Interviewer: Which surface does this minibinder cover on the target, a DUF3305 domain-containing protein from Alphaproteobacteria?

The target sequence is MSQLCKMGRARKRDEGAAMTADATMPVGIVIERRASDHPWQDATWAPVAVIPHAGPVDAPRLLVEDGTRTQFHVATLPLELFRGETEGYSLNLSQAEPVVYVVLRPDDEADSGLKAFLATVCPFEASSYVESGDEITQGVAMPDEVNAWLSQFVDTHHKEEPFKKRKNTKQRSEQSWTRPRGRFGQVGGE

The 86-residue starting binder is GFMDRLKNVLESLRDLASDDEFDYFKKLFILAKLNYKLNGNPPDSKNAIKSMKIFRDKIRKYVGDEAAEALRQLQALIDEAERAAQ

The two are predicted to dock like this:
Amino acid sequence: MSQLCKMGRARKRDEGAAMTADATMPVGIVIERRASDHPWQDATWAPVAVIPHAGPVDAPRLLVEDGTRTQFHVATLPLELFRGETEGYSLNLSQAEPVVYVVLRPDDEADSGLKAFLATVCPFEASSYVESGDEITQGVAMPDEVNAWLSQFVDTHHKEEPFKKRKNTKQRSEQSWTRPRGRFGQVGGE
Amino acid sequence: GFMDRLKNVLESLRDLASDDEFDYFKKLFILAKLNYKLNGNPPDSKNAIKSMKIFRDKIRKYVGDEAAEALRQLQALIDEAERAAQ
């Protein structure tokens, strides 16, 4: 079981010097302003793309403007890979359309009211931000260059672990006097 | 709701699966839930449907009445999601 899967919510608060990425790529974060379907509502903003190997930006850079929508490159973030998360990466790559997950947070100083906080290709890391409620988390199409890079990382580092075939001796030992089933409780609480 | 029904499928596997298998099924449930939420309403995203199909394919190896019921419930969810996507 991967470290990020068990530590997804806590990883962001405790990620300091203890975790170093095994690979990284700078990715530009593109958000889009869309007109609301309701004229009395404000326009909406959402991540729509990432740009592999993007350079830094000091301020939002206009990329696309048409009559109903406007797209900006607003930040360049490190897309980081960790050997402990290759199960999540493998599941992402097996999806019908692999994605890069982008997390935006409220930011009063940004014109959009949002700042780009995280880009990740691990669905379990992304899911921890969906549950927190104040962030916007979206999947965007994974660019081909990111797909190739991630696929090579997974091919290099991912070990497929077989399921255990039958009851193991640990289950017999857990019939002793101390037998909490913590995994049951955690699933039941979600 | 749709996610509650998927969670019920997961929980019905608790007595069929080893601890390691059940932990993996929890990961598949998390993936399906994420794709359902990110693709919004209705659950018509190709990724959301694919996530449920991966889950279904992983549980096909179990036998017995409980396994057959779990597969029927999951297939019904997949069929509903596919109809919403049309």
């Amino acid at each position: 079981m991967s470290q990020l899967c068990k530590m997804g919510r806590a990883r962001k608060r405790d990620e300091g010097a203890a975790m170093t990425a095994d690979a990284t790529m700078p990715v530009g974060i593109v958000i889009e302003r869309r007109a609301s379907d309701h004229p009395w509502q404000d326009a909406t903003w959402a991540p729509v793309a990432v740009i592999p190997h993007a350079g830094p930006v000091d301020a939002p850079r206009l990329l696309v403007e048409d009559g109903t929508r406007t797209q900006f490159h607003v930040a360049t973030l490190p897309l980081e890979l960790f050997r402990g998360e290759t199960e999540g990466y493998s599941l992402n790559l097996s999806q019908a359309e692999p994605v890069v997950y982008v997390v935006l947070r409220p930011d009063d100083e940004a014109d959009s009211g949002l700042k780009a906080f995280l880009a990740t290709v691990c669905p379990f890391e992304a899911s921890s931000y969906v549950e927190s409620g104040d962030e916007i988390t979206q999947g965007v199409a994974m660019p081909d260059e990111v797909n190739a890079w991630l696929s090579q990382f997974v091919d290099t580092h991912h070990k497929e672990e077989p399921f255990k075939k039958r009851k193991n001796t640990k289950q017999r030992s857990e019939q002793s006097w101390t037998r909490p089933r913590g995994r049951f409780g955690q699933v039941g609480g979600e | 709701g749709f996610m509650d029904r998927l969670k019920n499928v997961l929980e019905s596997l608790r007595d069929l699966a080893s601890d390691d298998e059940f932990d993996y099924f929890k990961k598949l449930f998390i993936l399906a839930k994420l794709n359902y939420k990110l693709n919004g309403n209705p659950p018509d995203s190709k990724n959301a449907i694919k996530s449920m199909k991966i889950f279904r394919d992983k549980i096909r190896k179990y036998v017995g009445d409980e396994a057959a019921e779990a597969l029927r419930q999951l297939q019904a969810l997949i069929d509903e999601a596919e109809r919403a996507a049309q």

Designer: It covers a patch of helices, strands and loops. The binder's second helix lies across the target's Leu91, Tyr101, Pro123 and Phe124, and its third meets Ser94 through Glu97. All structures and binding effects here are computed, not measured.

Interviewer: Does the binder's hold weaken with glutamate in place of its Asp23 and alanine in place of Leu31?

Designer: Yes, the predicted hold is greatly reduced. Both sit in the second helix, but position 23 has no steady contact either way. Leu31 rests against the target's Pro123, whereas alanine touches Leu91 in a shifted pose. Lost nonpolar bulk is the likely cause.

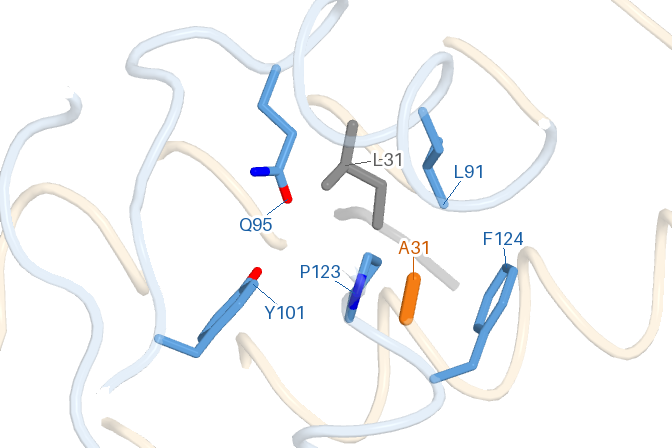
Alanine (orange) replaces the binder's Leu31 (gray) near the target's Leu91 and Pro123 (blue). Only one of the repeated predictions is pictured each time, with dashes for its possible hydrogen bonds; the discussion ignores those that don't recur across predictions.

Interviewer: Should I prioritize glutamate in place of Leu10, with asparagine in place of Tyr24?

Designer: There's no particular reason to; predicted binding is about unchanged. Position 10, in the first helix, stays off the target. Tyr24, in the second, lies against the target's Glu87 and Phe163, while asparagine only grazes Glu87. New hydrogen bonds, from the binder's Asn41 to the target's Gly139 backbone and Asn47 to Gln95, may compensate.

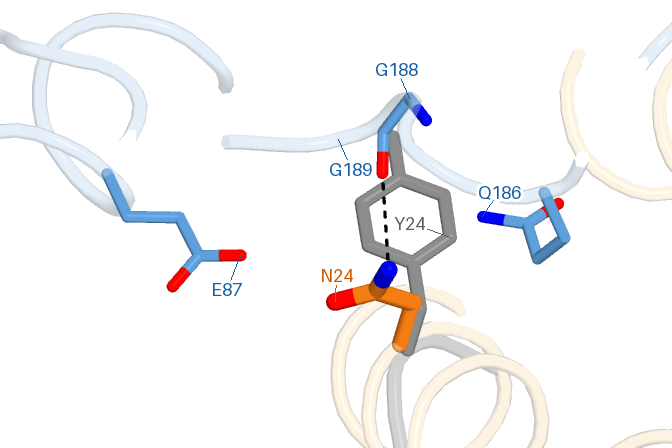
Asparagine replaces Tyr24 near the target's Glu87, with the old binder overlaid on the new pose.

Interviewer: Is binding diminished with tyrosine in place of Asp19 and isoleucine in place of Leu34?

Designer: Yes, it is predicted to be diminished. Both are second-helix positions, and 19 makes no lasting contact. Leu34 nestles against the target's Tyr101, Pro123 and Ser127. Isoleucine trades Pro123 for Ala126 and Val130, so its earlier branch may fit less well.

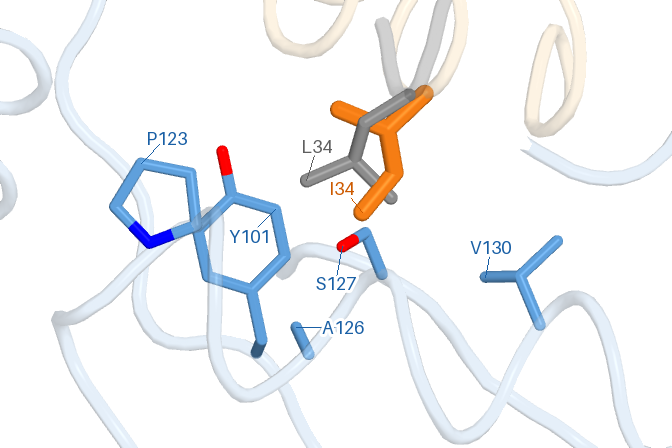
Isoleucine replaces Leu34 beside the target's Tyr101, Pro123 and Val130.

Interviewer: Describe the affinity change with phenylalanine in place of Leu34 and methionine in place of Leu38.

Designer: Predicted affinity falls. Phenylalanine leaves the target's Pro123 and Ser127 for Ala126, Val130 and Thr137. One turn along, methionine gives up Leu38's contacts with Tyr101 and Thr137 for Gln138 and Gly139. Both remain hydrophobic, which suggests shape matters, but either could be responsible.

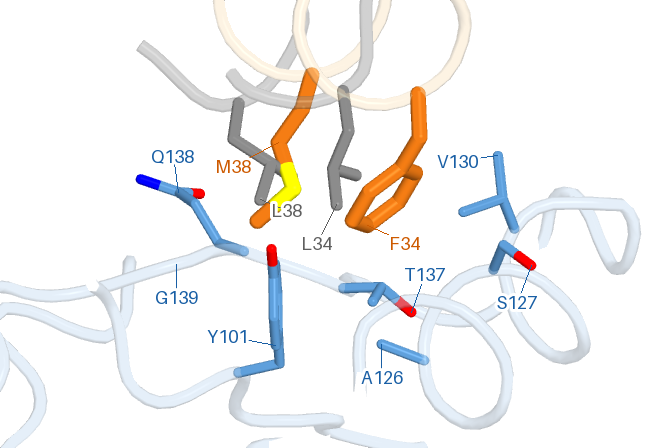
Phenylalanine and methionine replace Leu34 and Leu38 near the target's Tyr101, Thr137 and Gln138.

Interviewer: Do tyrosine in place of Lys7 and serine in place of Leu34 loosen the hold?

Designer: Yes, the modelled hold is far weaker. Position 7, in the first helix, never settles on the target. Serine hydrogen-bonds to the target's Tyr101 but loses Pro123 and Ser127, and the binder adopts a different pose. That bond seems a poor substitute for leucine's packing.

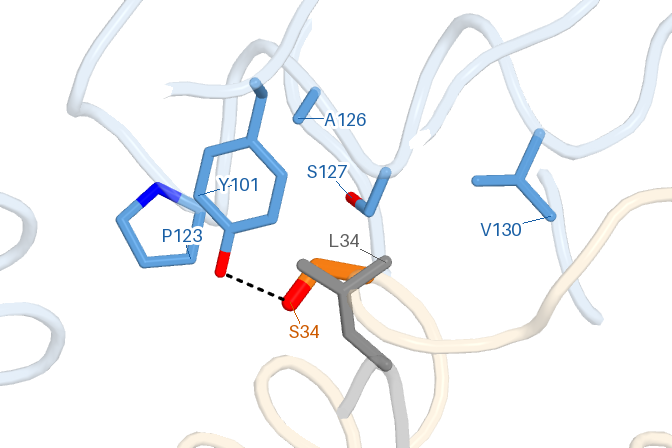
Serine replaces Leu34 near the target's Tyr101 and Pro123.

Interviewer: Should I prioritize threonine in place of Leu34, with asparagine in place of Lys46?

Designer: No, deprioritize it; predicted binding falls sharply. Threonine keeps only the contact with the target's Tyr101. In the third helix, Lys46 forms a salt bridge with the target's Glu97, which the shorter, neutral asparagine scarcely reaches. Both losses could contribute.

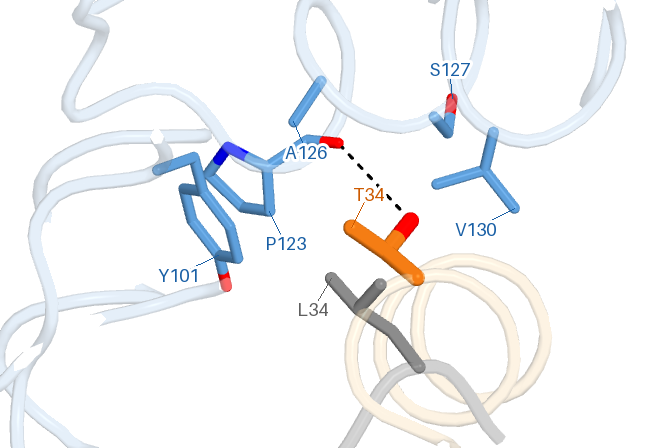
Threonine replaces Leu34 near the target's Tyr101 and Pro123.

Interviewer: Is binding diminished with tyrosine in place of Phe22 and leucine in place of Ala48?

Designer: No, it is greatly enhanced in the prediction, and this mutant becomes the baseline. Neither position, in the second and third helices respectively, steadily touches the target before or after. As the pose shifts, the binder's Tyr24 gains the target's Leu91 and Leu31 gains Gln95, while Leu34 loses Ser127. The mutations may change how the helices sit together, but their own contacts don't explain the gain.

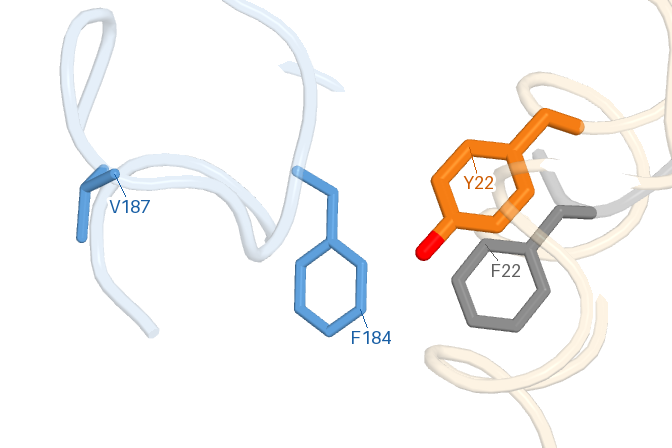
Tyrosine replaces Phe22, shown with the target's Phe184 and Val187.

Interviewer: What happens to affinity with leucine in place of Tyr24 and phenylalanine in place of Lys27?

Designer: Predicted affinity falls steeply. Leucine loses Tyr24's contact with the target's Leu91. Nearby in the second helix, Lys27 lies against the target's Phe124 and forms a salt bridge with Glu87. Phenylalanine touches Phe124 and Leu91 but cannot pair with the acid. Since the earlier mutant tolerated asparagine at 24, I suspect the lost lysine.

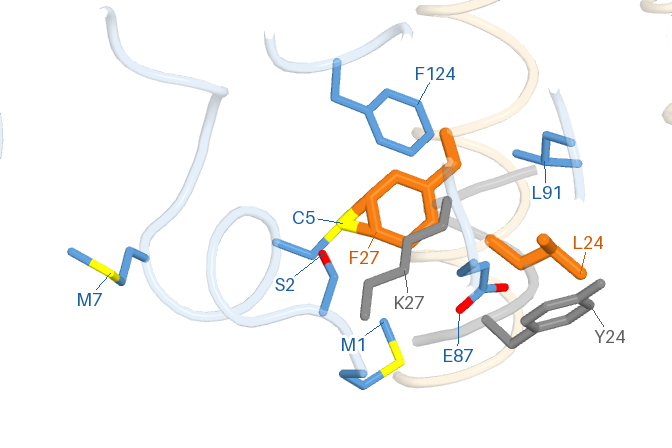
Leucine and phenylalanine replace Tyr24 and Lys27 near the target's Glu87, Leu91 and Phe124.

Interviewer: Is the hold reduced by alanine in place of Leu34 and tryptophan in place of Lys58?

Designer: Yes, the computed hold is much weaker. In this baseline, Leu34 contacts the target's Tyr101, Pro123, Ala126 and Val130, whereas alanine merely brushes Tyr101 and Ser127. Tryptophan gives the third helix new contacts with the target's Pro162 and Phe163, which apparently cannot offset that loss.

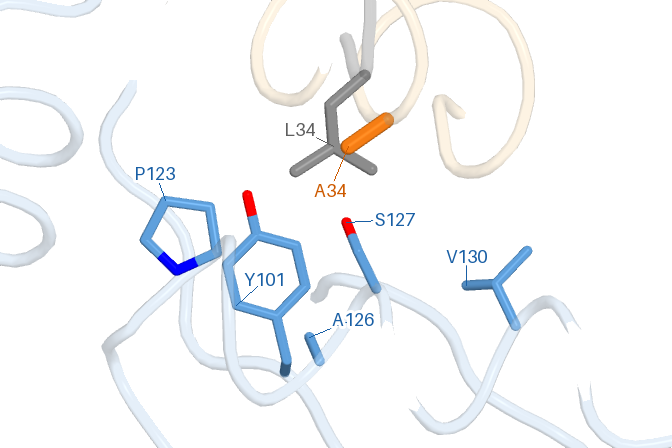
Alanine replaces Leu34 near the target's Tyr101, Pro123, Ala126 and Val130.

Interviewer: Do leucine in place of Ala17 and glutamine in place of Asp19 deserve priority?

Designer: Not particularly; expected binding is about the same. Neither the loop position 17 nor nearby 19 engages the target, before or after. Elsewhere, contacts reshuffle: the binder's Tyr24 moves from the target's Leu91 to Glu87, Leu28 picks up Leu91, and Leu31 loses Gln95.

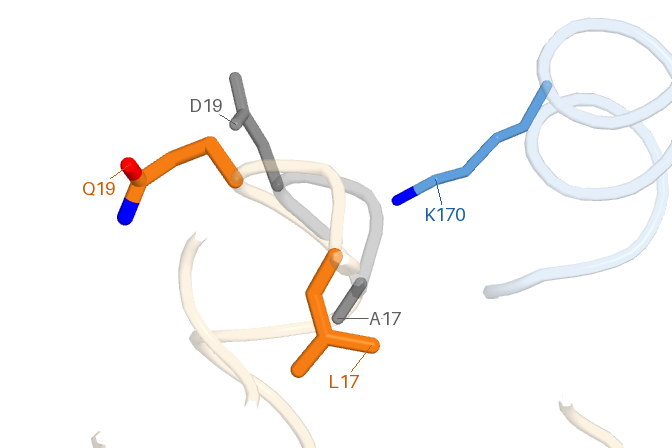
Leucine and glutamine replace Ala17 and Asp19, shown with the target's Lys170 and the old binder overlaid on the new pose.

Interviewer: Is binding diminished with arginine in place of Leu31 and asparagine in place of Lys50?

Designer: Yes, predicted binding is greatly diminished, and no reliable pose emerges. In the baseline, Leu31 touches the target's Gln95 and Pro123, while Lys50, in the third helix, hydrogen-bonds to the target's Ser94 backbone. A bulky charge may not suit leucine's site, and asparagine may be too short for that bond, but the new contacts are unknown.

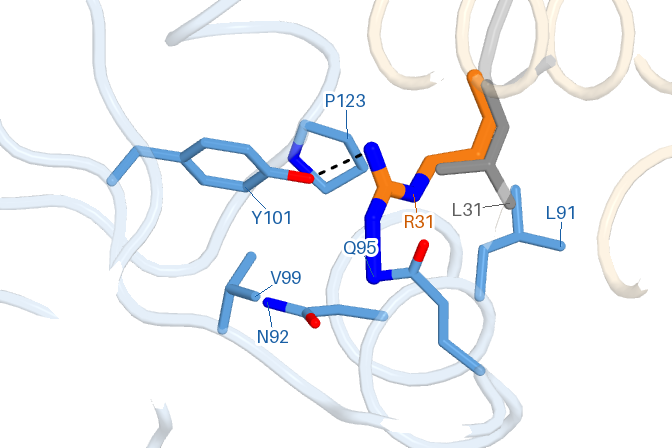
Arginine replaces Leu31, shown with the target's Leu91, Gln95 and Pro123.

Interviewer: Describe the effect of phenylalanine in place of Leu10 and glutamine in place of Lys37.

Designer: Predicted affinity holds roughly steady. Position 10 again stays clear of the target. In the second helix, glutamine keeps Lys37's contact with the target's Val130 but drops its salt bridge to Glu131, so that charge pair looks dispensable.

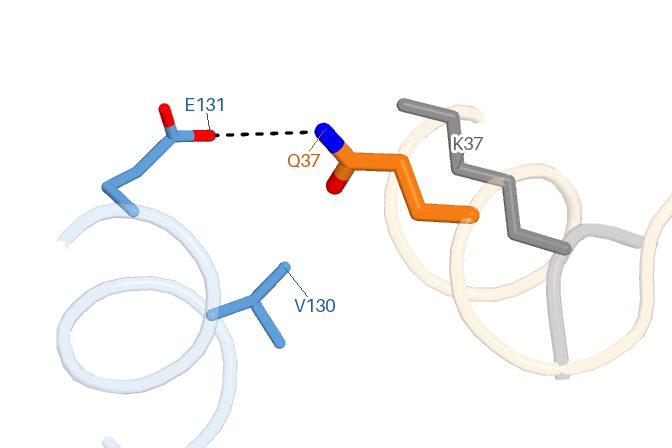
Glutamine replaces Lys37 beside the target's Val130 and Glu131.

Interviewer: Do phenylalanine in place of Leu28 and glutamine in place of Glu66 weaken the hold?

Designer: No, the predicted hold is essentially unaffected. The second-helix ring meets the target's Leu91, which Leu28 only skims, and position 66, in the fourth helix, loses a faint contact with the target's Arg172. The binder's Phe25 and Lys58 also reach the target's Phe163, yet the extra packing brings no clear benefit.

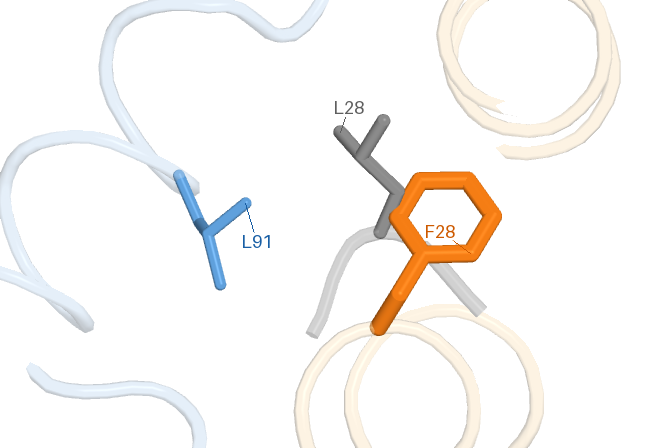
Phenylalanine replaces Leu28 beside the target's Leu91.

Interviewer: Should I prioritize threonine in place of Arg14, with lysine in place of Glu66?

Designer: There's no clear reason to; computed binding barely changes. In the first helix, threonine touches the target's Arg179, where Arg14 has no steady partner. Lysine loses the marginal contact with the target's Arg172. Both contacts seem peripheral.

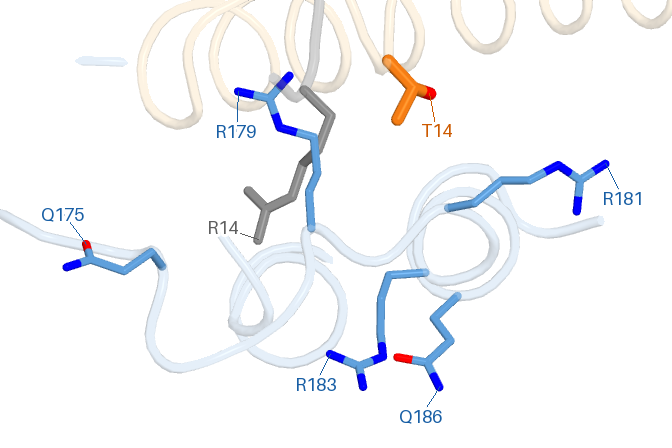
Threonine replaces Arg14 near the target's Arg179.

Interviewer: Is binding diminished with phenylalanine in place of Tyr24 and lysine in place of Pro42?

Designer: No, the prediction is that it is enhanced, and this mutant becomes the baseline. Phenylalanine keeps Tyr24's contact with the target's Leu91 and adds Phe163, so dropping the hydroxyl may suit these nonpolar neighbors. Position 42 has no steady target contact either way, though replacing a loop proline could also matter.

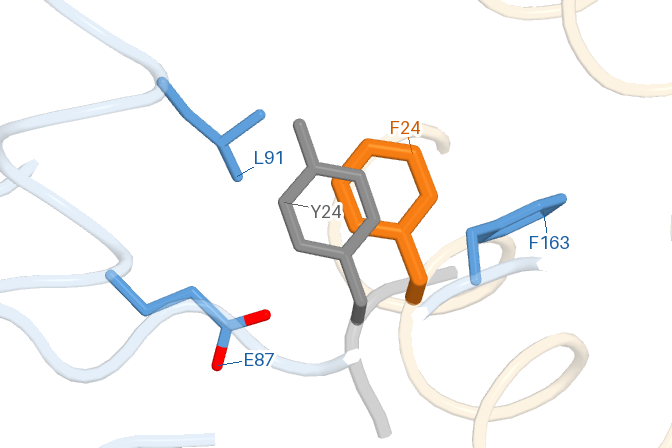
Phenylalanine replaces Tyr24 near the target's Glu87, Leu91 and Phe163.

Interviewer: Which design comes out best overall?

Designer: That last mutant, carrying Tyr22, Phe24, Lys42 and Leu48. It is predicted to bind far better than the start, with a confidently modelled interface.

Its sequence is GFMDRLKNVLESLRDLASDDEYDFFKKLFILAKLNYKLNGNKPDSKNLIKSMKIFRDKIRKYVGDEAAEALRQLQALIDEAERAAQ

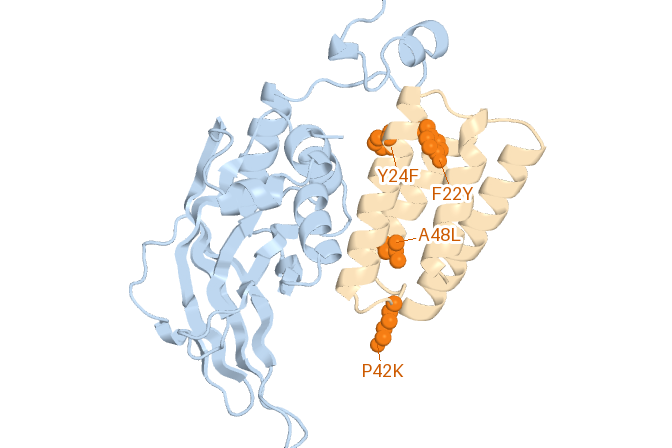
The final complex shows the target in pale blue, the binder in pale orange and the changed side chains as orange spheres.

Interviewer: What does this target want from a binder?

Designer: The predictions favor a hydrophobic face on the second helix: Leu31 against the target's Leu91 and Pro123, Leu34 against Tyr101, Pro123, Ala126 and Val130, Leu38 against Tyr101 and Thr137, and Phe24 against Leu91 and Phe163. Around it, they favor keeping Lys27 and Lys46 paired with the target's Glu87 and Glu97, and hydrogen bonds from Asn35, Asn47 and Lys50 to the target's Ser94 through Glu97. Tyr22 and Leu48 are worth keeping together, whereas the charge at 37 appears optional.

The mutations all come in pairs, so individual roles are inferred. Still, the predictions argue against removing the charges at 27 and 46, putting a tiny or charged side chain at 31, or replacing Leu34, especially with anything small or polar.